# Shaping a minibinder for a Bacteroidales sodium:proton antiporter

Target, the sodium:proton antiporter from Bacteroidales: MIKIELLENIDRLIKWRAEVIREVFAVDPSDELLRANRKYYERHIPDGSHVAVVATVEEEEVGCGAICLSDELPSPDNPSGHCAYLMNIYVRQQYRSHGIGHAIVRNLVDRARKLGCDKIYLETTSQARPLYKGIGFEELPGILKYVDTQDK

Starting minibinder: SLDELSANDFRFAVAVAAARLKGRFSKKQRREAKEKLAARADRVEKKGVTVSREEFVRAAIEAYGDPSVRPEAEEAVEVALQ

Backbone model:
């Protein structure tokens, strides 16, 4: 019923990315931001460091998701050093609550494991947290974000 | 097993093979090989057919110009078909 397949056509990827930006960040993407995303796809799709998917139900595309691949120092908790950061996960509003988001994330996790990643992680909203926990994600404690002081 | 690959399976097998070969081939070499294999996947898609495991493996050897990639190509097919 739900089909989740690789999408490597950059024009199509940009259309999905623009939709995600409008719907998730509530802004129209600037031409500059879209050019930056196109340069990103042109660099990372051909060398395999970005893997993107589209979800289709009855021949209608209804959602998307992606893996940003990177390397870090191998550690006992990530012996390969291969990382999969999931992002751009989105389902069109009229198709939500039908298990499509769950299917996208499970598909991306499966692909990340097949790509050899021992560390698979994402950022989530409070509302989406139960979805990811139900799939098997847990809090990753000990992570801090540097925030620049802006009182100048 | 003689399972066959759809165009989408083929493309994912290309990604897996490239991941396995990171320590042996440069980023540029993997990109060039992937581009050649993507052109092959496009033809498979247009014809609406599937591709055998051995056909993928031979295409990968040709794209990398190195028969020693056979084990990684074979593993990539196995992984992509799961």
């Amino acid at each position: 019923m739900i089909k989740i397949e690789l999408l490597e056509n950059i024009d199509r990827l940009i259309k999905w990315r623009a939709e995600v930006i409008r719907e998730v960040f509530a802004v129209d993407p600037s031409d500059e931001l879209l050019r930056a995303n196109r340069k990103y796809y042109e660099r990372h799709i051909p060398d395999g460091s970005h893997v993107a998917v589209v979800a289709t139900v009855e021949e209608e595309e209804v959602g998307c998701g992606a893996i940003c691949l990177s390397d870090e120092l191998p550690s006992p908790d990530n012996p390969s050093g291969h990382c999969a950061y999931l992002m751009n996960i989105y389902v069109r509003q009229q198709y939500r609550s039908h298990g499509i988001g769950h299917a996208i994330v499970r598909n991306l996790v499966d692909r990340a494991r097949k790509l050899g990643c021992d560390k698979i992680y994402l950022e989530t909203t409070s509302q989406a947290r139960p979805l990811y926990k139900g799939i098997g994600f847990e809090e990753l404690p000990g992570i801090l974000k540097y925030v620049d002081t802006q009182d100048k | 097993s003689l399972d066959e690959l759809s165009a989408n399976d083929f493309r994912f097998a290309v990604a897996v093979a490239a991941a396995r070969l990171k320590g042996r081939f440069s980023k540029k070499q993997r990109r060039e090989a992937k581009e050649k294999l993507a052109a092959r996947a496009d033809r498979v898609e247009k014809k609406g057919v599937t591709v055998s495991r051995e056909e993928f493996v031979r295409a990968a050897i040709e794209a990398y110009g190195d028969p020693s990639v056979r084990p990684e190509a074979e593993e990539a097919v196995e992984v992509a078909l799961q």

All structures and binding effects here are computed rather than measured, so they may be mistaken.

## Helices 1 and 2 and the loop between them

Do the binder changes Arg11 to Glu and Glu35 to Gln tend to improve or spoil predicted binding?

Prediction: They tend to spoil it, so the starting design remains the parent, the best design so far. Arg11 grazes the target's Leu6 and Glu8, and Glu35 its Pro46, but the mutant cannot be placed reliably. Glu11 may repel the target's Glu8.

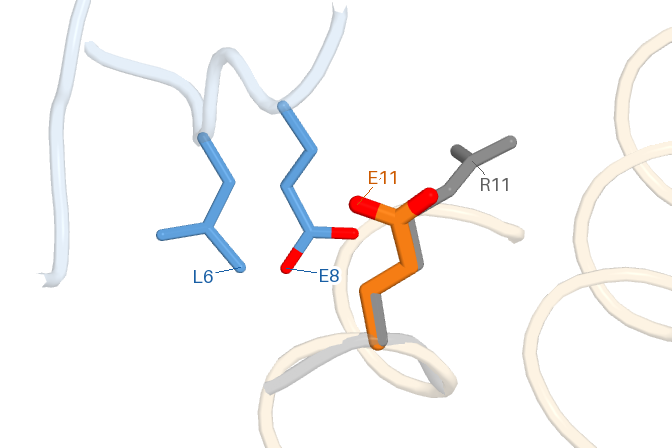
Arg11 to Glu, overlaid on the parent's pose near target Leu6 and Glu8, with the old side chain gray, the new one orange and target residues blue. Dashes in these pictures mark polar contacts in a single prediction; only those that persist from model to model count as bonds in the text.

Is the Lys22 to Leu mutant expected to bind more strongly or more weakly than the parent?

Prediction: More weakly. Lys22 forms a salt bridge with target Asp71, which leucine cannot do, and the mutant's position is uncertain. A positive charge seems useful in this loop.

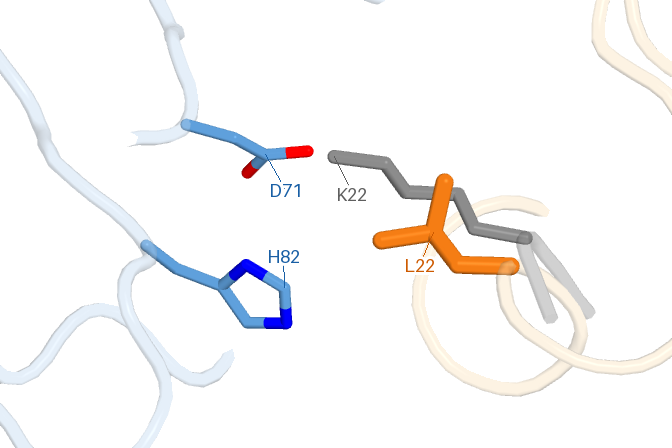
Lys22 to Leu, with target Asp71 and His82.

Would Arg11 to Met with Lys27 to Asn tighten or loosen the modelled grip?

Prediction: Loosen it. Lys27 lies near the like charge of target Arg43, but also rests against target Asp47 in a salt bridge. Losing that bridge may be why no dependable pose emerges, though Met11 could contribute.

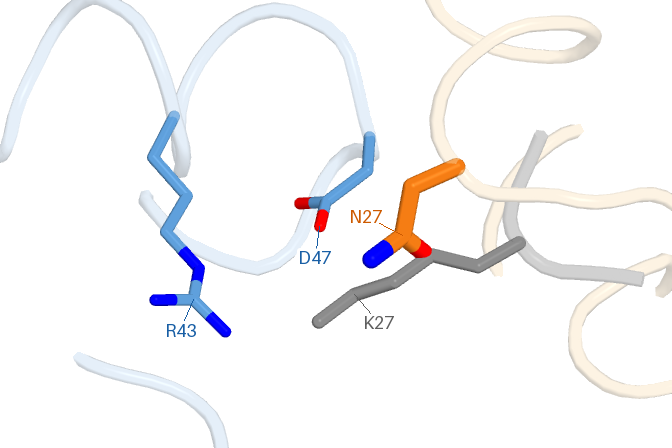
Lys27 to Asn, with target Arg43 and Asp47.

Do Ala19 to Gly and Arg31 to Ser help or hurt?

Prediction: They hurt. Ala19 brushes target Leu115 and Arg31 leans on target Pro46, whereas the mutant has no clear placement. Glycine may destabilize helix 1, and serine may be too short to reach the proline.

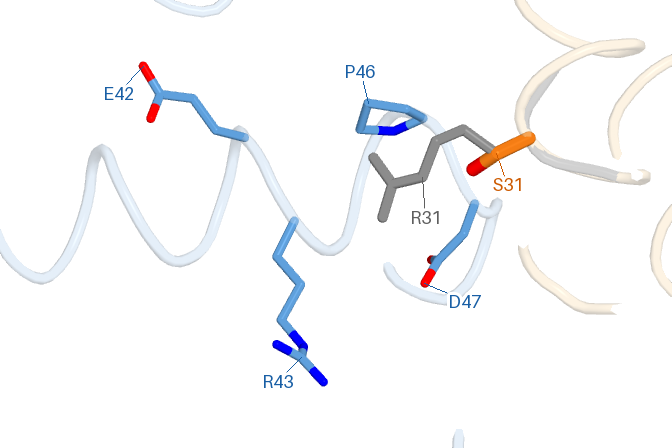
Arg31 to Ser, overlaid on the parent's pose near target Pro46 and Asp47.

Are Arg11 to His and Ala15 to Asp predicted to improve or spoil binding?

Prediction: They spoil it, leaving the pose unresolved. Arg11 and Ala15 only skim the target, the latter at its Leu115. A charged aspartate probably suits that greasy neighbor poorly, although His11 is not tested separately.

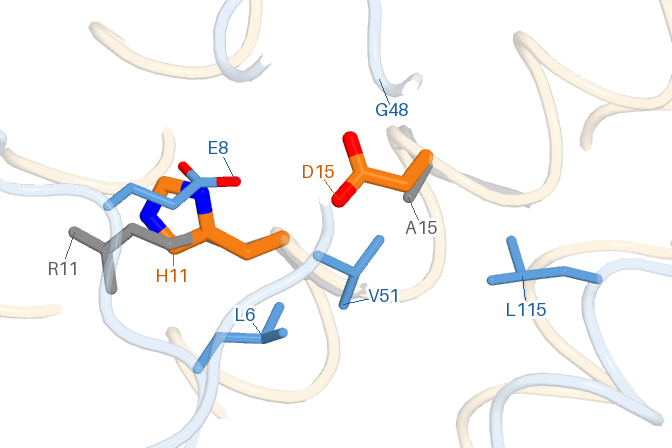
Ala15 to Asp and Arg11 to His, overlaid on the parent's pose near target Leu6, Glu8, Val51 and Leu115.

Do Phe12 to Asn and Lys22 to Tyr make a stronger or weaker predicted binder?

Prediction: Weaker. Phe12 nestles among the target's Leu6, Arg111, Lys114 and Leu115, whose hydrocarbon portions suit an aromatic ring. Small, polar asparagine probably fills this space badly, while tyrosine removes the charge facing target Asp71. The mutant finds no convincing fit.

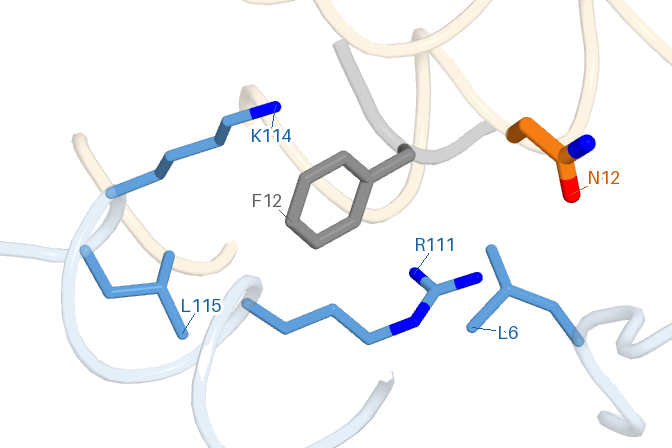
Phe12 to Asn, with target Leu6, Arg111, Lys114 and Leu115.

Would Asn8 to Gly with Arg30 to Lys tighten or loosen the computed grip?

Prediction: Loosen it. Asn8 sits against target Glu5, and Arg30 just reaches target Asp47. The mutant's contacts are uncertain, but glycine may both remove packing and fray the start of helix 1.

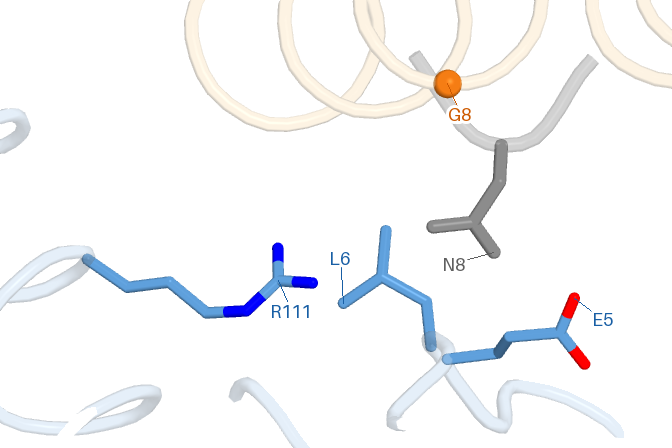
Asn8 to Gly, with target Glu5, Leu6 and Arg111.

Does pairing Val16 to Thr with Arg31 to Lys help or hurt?

Prediction: It hurts. Val16 lightly touches target Lys114 and Leu115, and Arg31 meets target Pro46. Threonine keeps roughly the same size and lysine the same charge, yet the pose becomes unreliable. The contacts do not explain why.

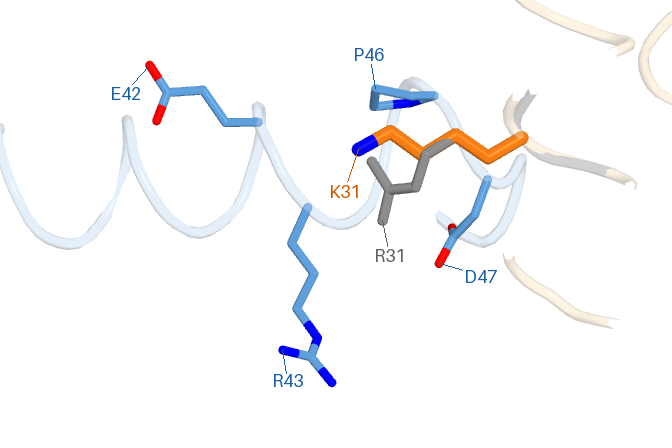
Arg31 to Lys, overlaid on the parent's pose near target Pro46 and Asp47.

## The end of helix 1, and helix 4

Do Arg20 to Gln and Lys22 to Met tend to improve or spoil modelled binding?

Prediction: They tend to spoil it. Arg20 donates a hydrogen bond to the backbone of target Lys114, which the shorter glutamine may not reach. Methionine also removes the loop's charge at position 22, so either change could account for the ill-defined pose.

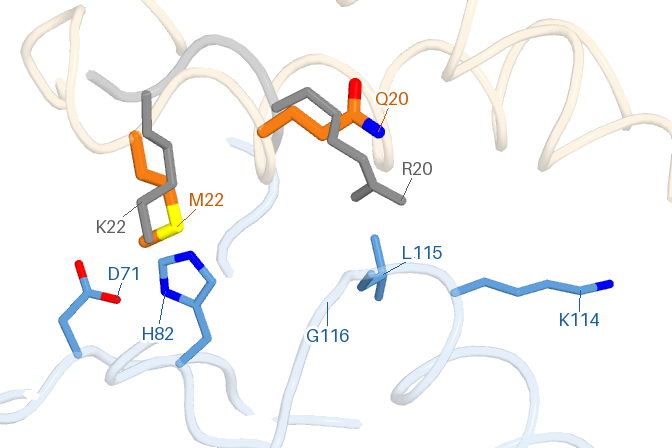
Arg20 to Gln and Lys22 to Met, with target Asp71, His82 and Lys114.

Is the mutant with Arg20 to Ile and Val79 to Pro a stronger or weaker predicted binder?

Prediction: Weaker, with no trustworthy placement. The parent holds target Lys114 through Arg20's hydrogen bond and Val79's packing. Isoleucine's side chain cannot form that bond, and proline may distort helix 4.

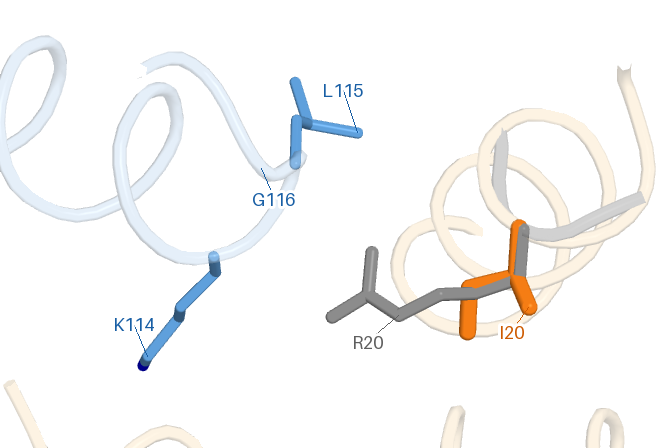
Arg20 to Ile, overlaid on the parent's pose near target Lys114, Leu115 and Gly116.

Would Ala80 to Ser tighten or loosen the expected grip?

Prediction: Tighten it, and this mutant becomes the parent. Neither residue at this helix 4 position touches the target consistently, so direct contacts do not explain the gain.

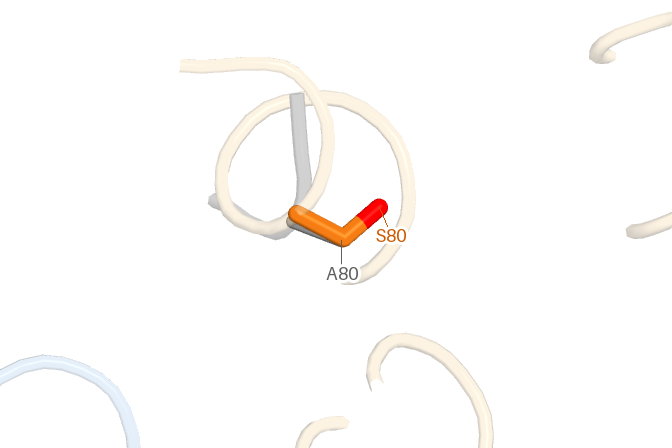
Ala80 to Ser, with no target residue near enough to draw.

## Facing the target's Leu6, Glu8 and Pro46

Do Arg11 to Gln and Lys34 to Glu help or hurt?

Prediction: They hurt badly. In this parent, Arg11 forms a salt bridge with target Glu8, while Lys34 hydrogen-bonds to the backbone of target Ile45 and lies against its Pro46 and Gly48. The mutant cannot be positioned with confidence. Losing the bridge and bringing a negative charge toward an acidic surface are both plausible causes.

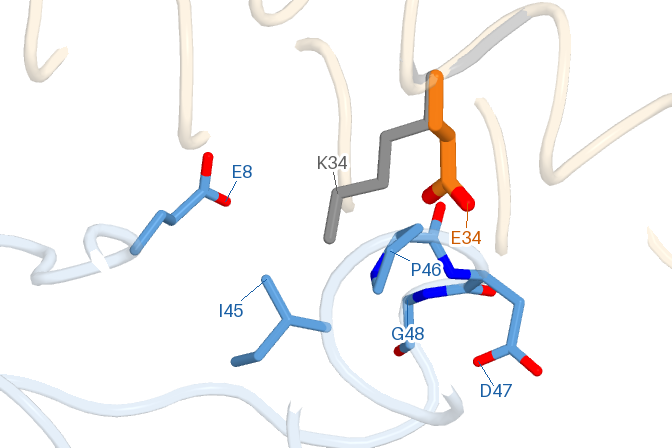
Lys34 to Glu, overlaid on the parent's pose near target Glu8, Ile45, Pro46, Asp47 and Gly48.

Are Ser6 to Thr and Ala15 to Leu expected to improve or spoil binding?

Prediction: They improve it, and both carry forward. Where Ala15 only brushes target Leu115, Leu15 reaches target Leu6 and Val51. Added hydrophobic packing is a likely reason, since binder position 6 has no lasting contact either way, but neither change is tested alone.

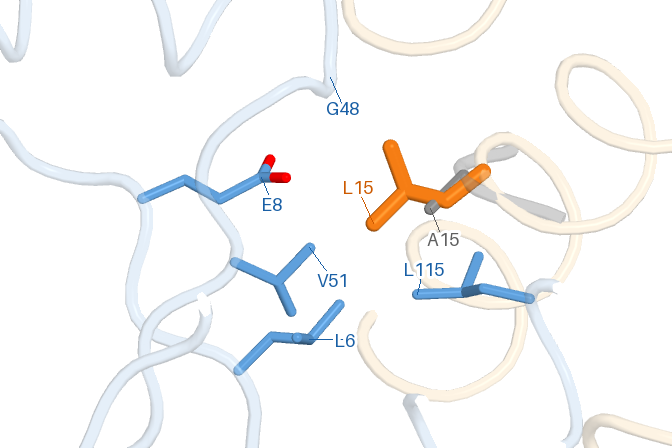
Ala15 to Leu, with target Leu6, Val51 and Leu115.

Do Lys22 to Arg and Lys34 to Met give a stronger or weaker modelled binder?

Prediction: Stronger, and both join the parent. Position 22 stays positive but trades its bridge to target Asp71 for packing and a hydrogen bond with target His82. Met34 gives up hydrogen bonds to the backbone of target Ile45 and Pro46 and settles against its Asp47. Arg11 also gains packing with target Glu8. The benefit could come from either change or both.

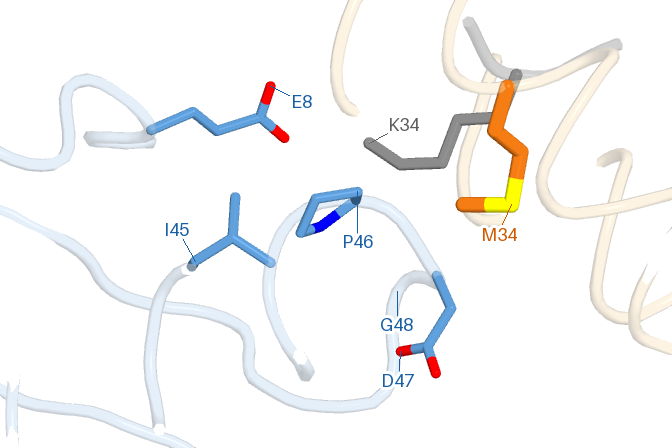
Lys34 to Met, with target Ile45, Pro46, Asp47 and Gly48.

## Around the target's Arg111 and Lys114

Would Gln82 to Asp tighten or loosen the predicted grip?

Prediction: Neither, likely, so the parent stays. Gln82, at the binder's tip, hardly meets target Lys114, while Asp82 hydrogen-bonds to it through its own backbone. A bond at a flexible chain end may be worth little.

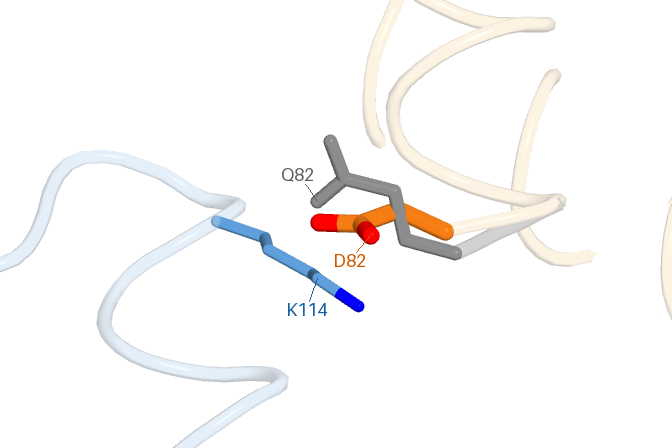
Gln82 to Asp, with target Lys114.

Do Phe12 to Asp and Glu35 to Leu help or hurt?

Prediction: They hurt greatly. Asp12 forms a salt bridge with target Arg111 but loses the ring's broad packing, and Leu35 retains little of Glu35's contact with target Pro46. Elsewhere, Asn8 shifts its hydrogen bond from target Leu6 to Glu5, and Arg11 loses packing with target Glu8. New contacts from Leu15 to target Leu6 and Val79 to target Lys114 do not compensate. The missing ring is the likeliest cause, though it is not isolated.

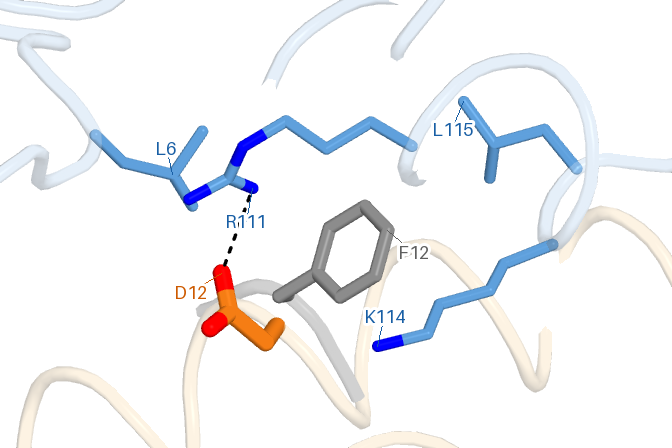
Phe12 to Asp, with target Leu6, Arg111, Lys114 and Leu115.

## The start of helix 1, and helix 2

Do Asn8 to Arg and Phe12 to Glu tend to improve or spoil computed binding?

Prediction: They spoil it severely, and no credible pose remains. The parent's Asn8 lies against target Glu5 and Leu6 and hydrogen-bonds to the latter's backbone. Arginine may be too long for that bond, and glutamate probably cannot replace Phe12's nonpolar surface, despite the positive target residues nearby.

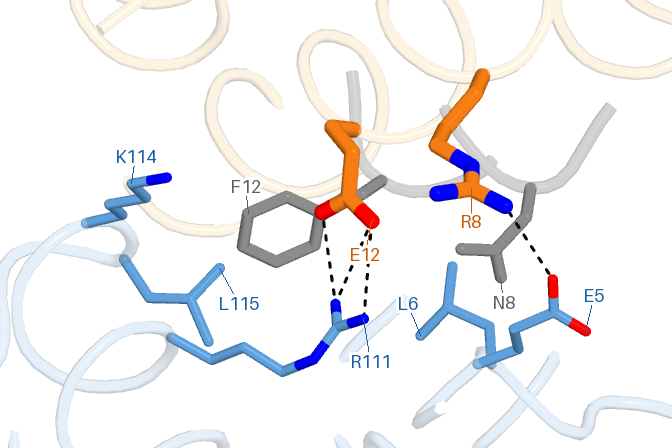
Asn8 to Arg and Phe12 to Glu, with target Glu5, Leu6, Arg111, Lys114 and Leu115.

Is the mutant with Asn8 to Ile and Arg11 to Phe expected to be a stronger or weaker binder?

Prediction: Far weaker. These nonpolar side chains can supply neither Asn8's hydrogen bond to target Leu6 nor Arg11's salt bridge with target Glu8, and the mutant lacks a reliable fit. This patch appears to prefer polar partners.

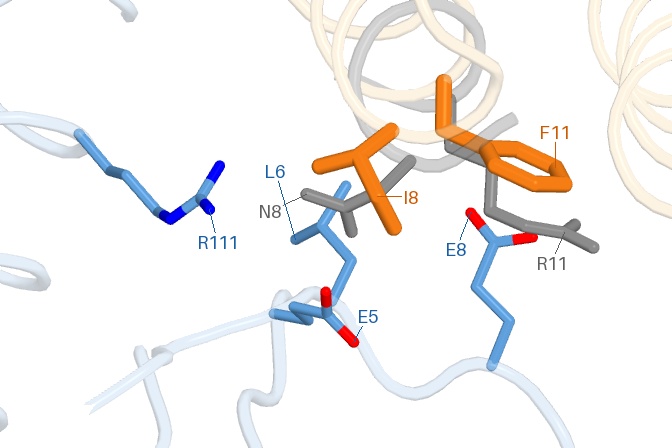
Asn8 to Ile and Arg11 to Phe, with target Glu5, Leu6, Glu8 and Arg111.

Does Glu35 to Lys help or hurt?

Prediction: Neither, and the parent is kept. Glu35 rests on target Pro46, whereas Lys35 makes no lasting contact, and Arg11 loses its packing with target Glu8. Tolerance of a charge reversal suggests that position 35 contributes little.

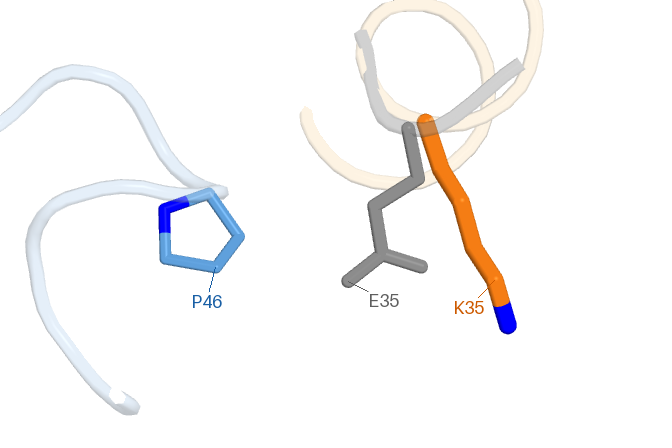
Glu35 to Lys, with target Pro46.

## The whole interface

The best design carries Ser6 to Thr, Ala15 to Leu, Lys22 to Arg, Lys34 to Met and Ala80 to Ser. It is predicted to bind far better than the start, with a confidently modelled interface.

Its sequence: SLDELTANDFRFAVLVAAARLRGRFSKKQRREAMEKLAARADRVEKKGVTVSREEFVRAAIEAYGDPSVRPEAEEAVEVSLQ

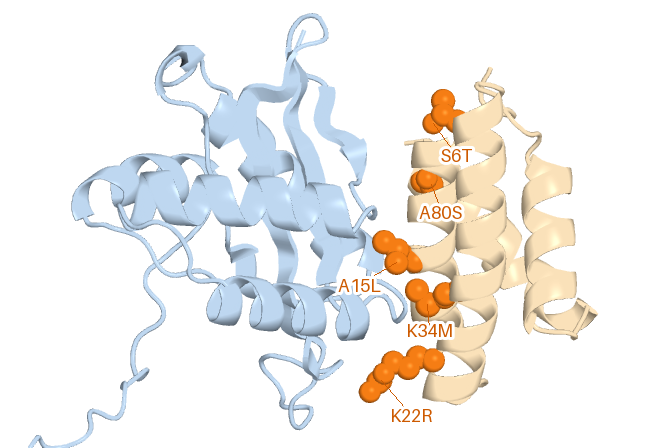
The final complex, with the target pale blue, the binder pale orange and side chains that differ from the start as orange spheres.

The predictions favor a nonpolar face on binder helix 1, with aromatic Phe12 among the target's Leu6, Arg111, Lys114 and Leu115, Leu15 against its Val51, and Ala19 against its Leu115. Around that face they favor polar partners: Asn8 for the backbone of target Leu6, Arg11 for target Glu8, Arg20 for the backbone of target Lys114, and Arg22 for target His82. The long side chains of Arg31 and Met34 cover target Asp47, and Val79 adds packing against target Lys114.

They disfavor polar or acidic replacements for Phe12, acids at binder positions 11, 15 and 34, uncharged residues at 11, 20 and 22, and glycine or proline at the helical contacts tried. Most of these lessons come from paired changes, so each position's share remains an inference.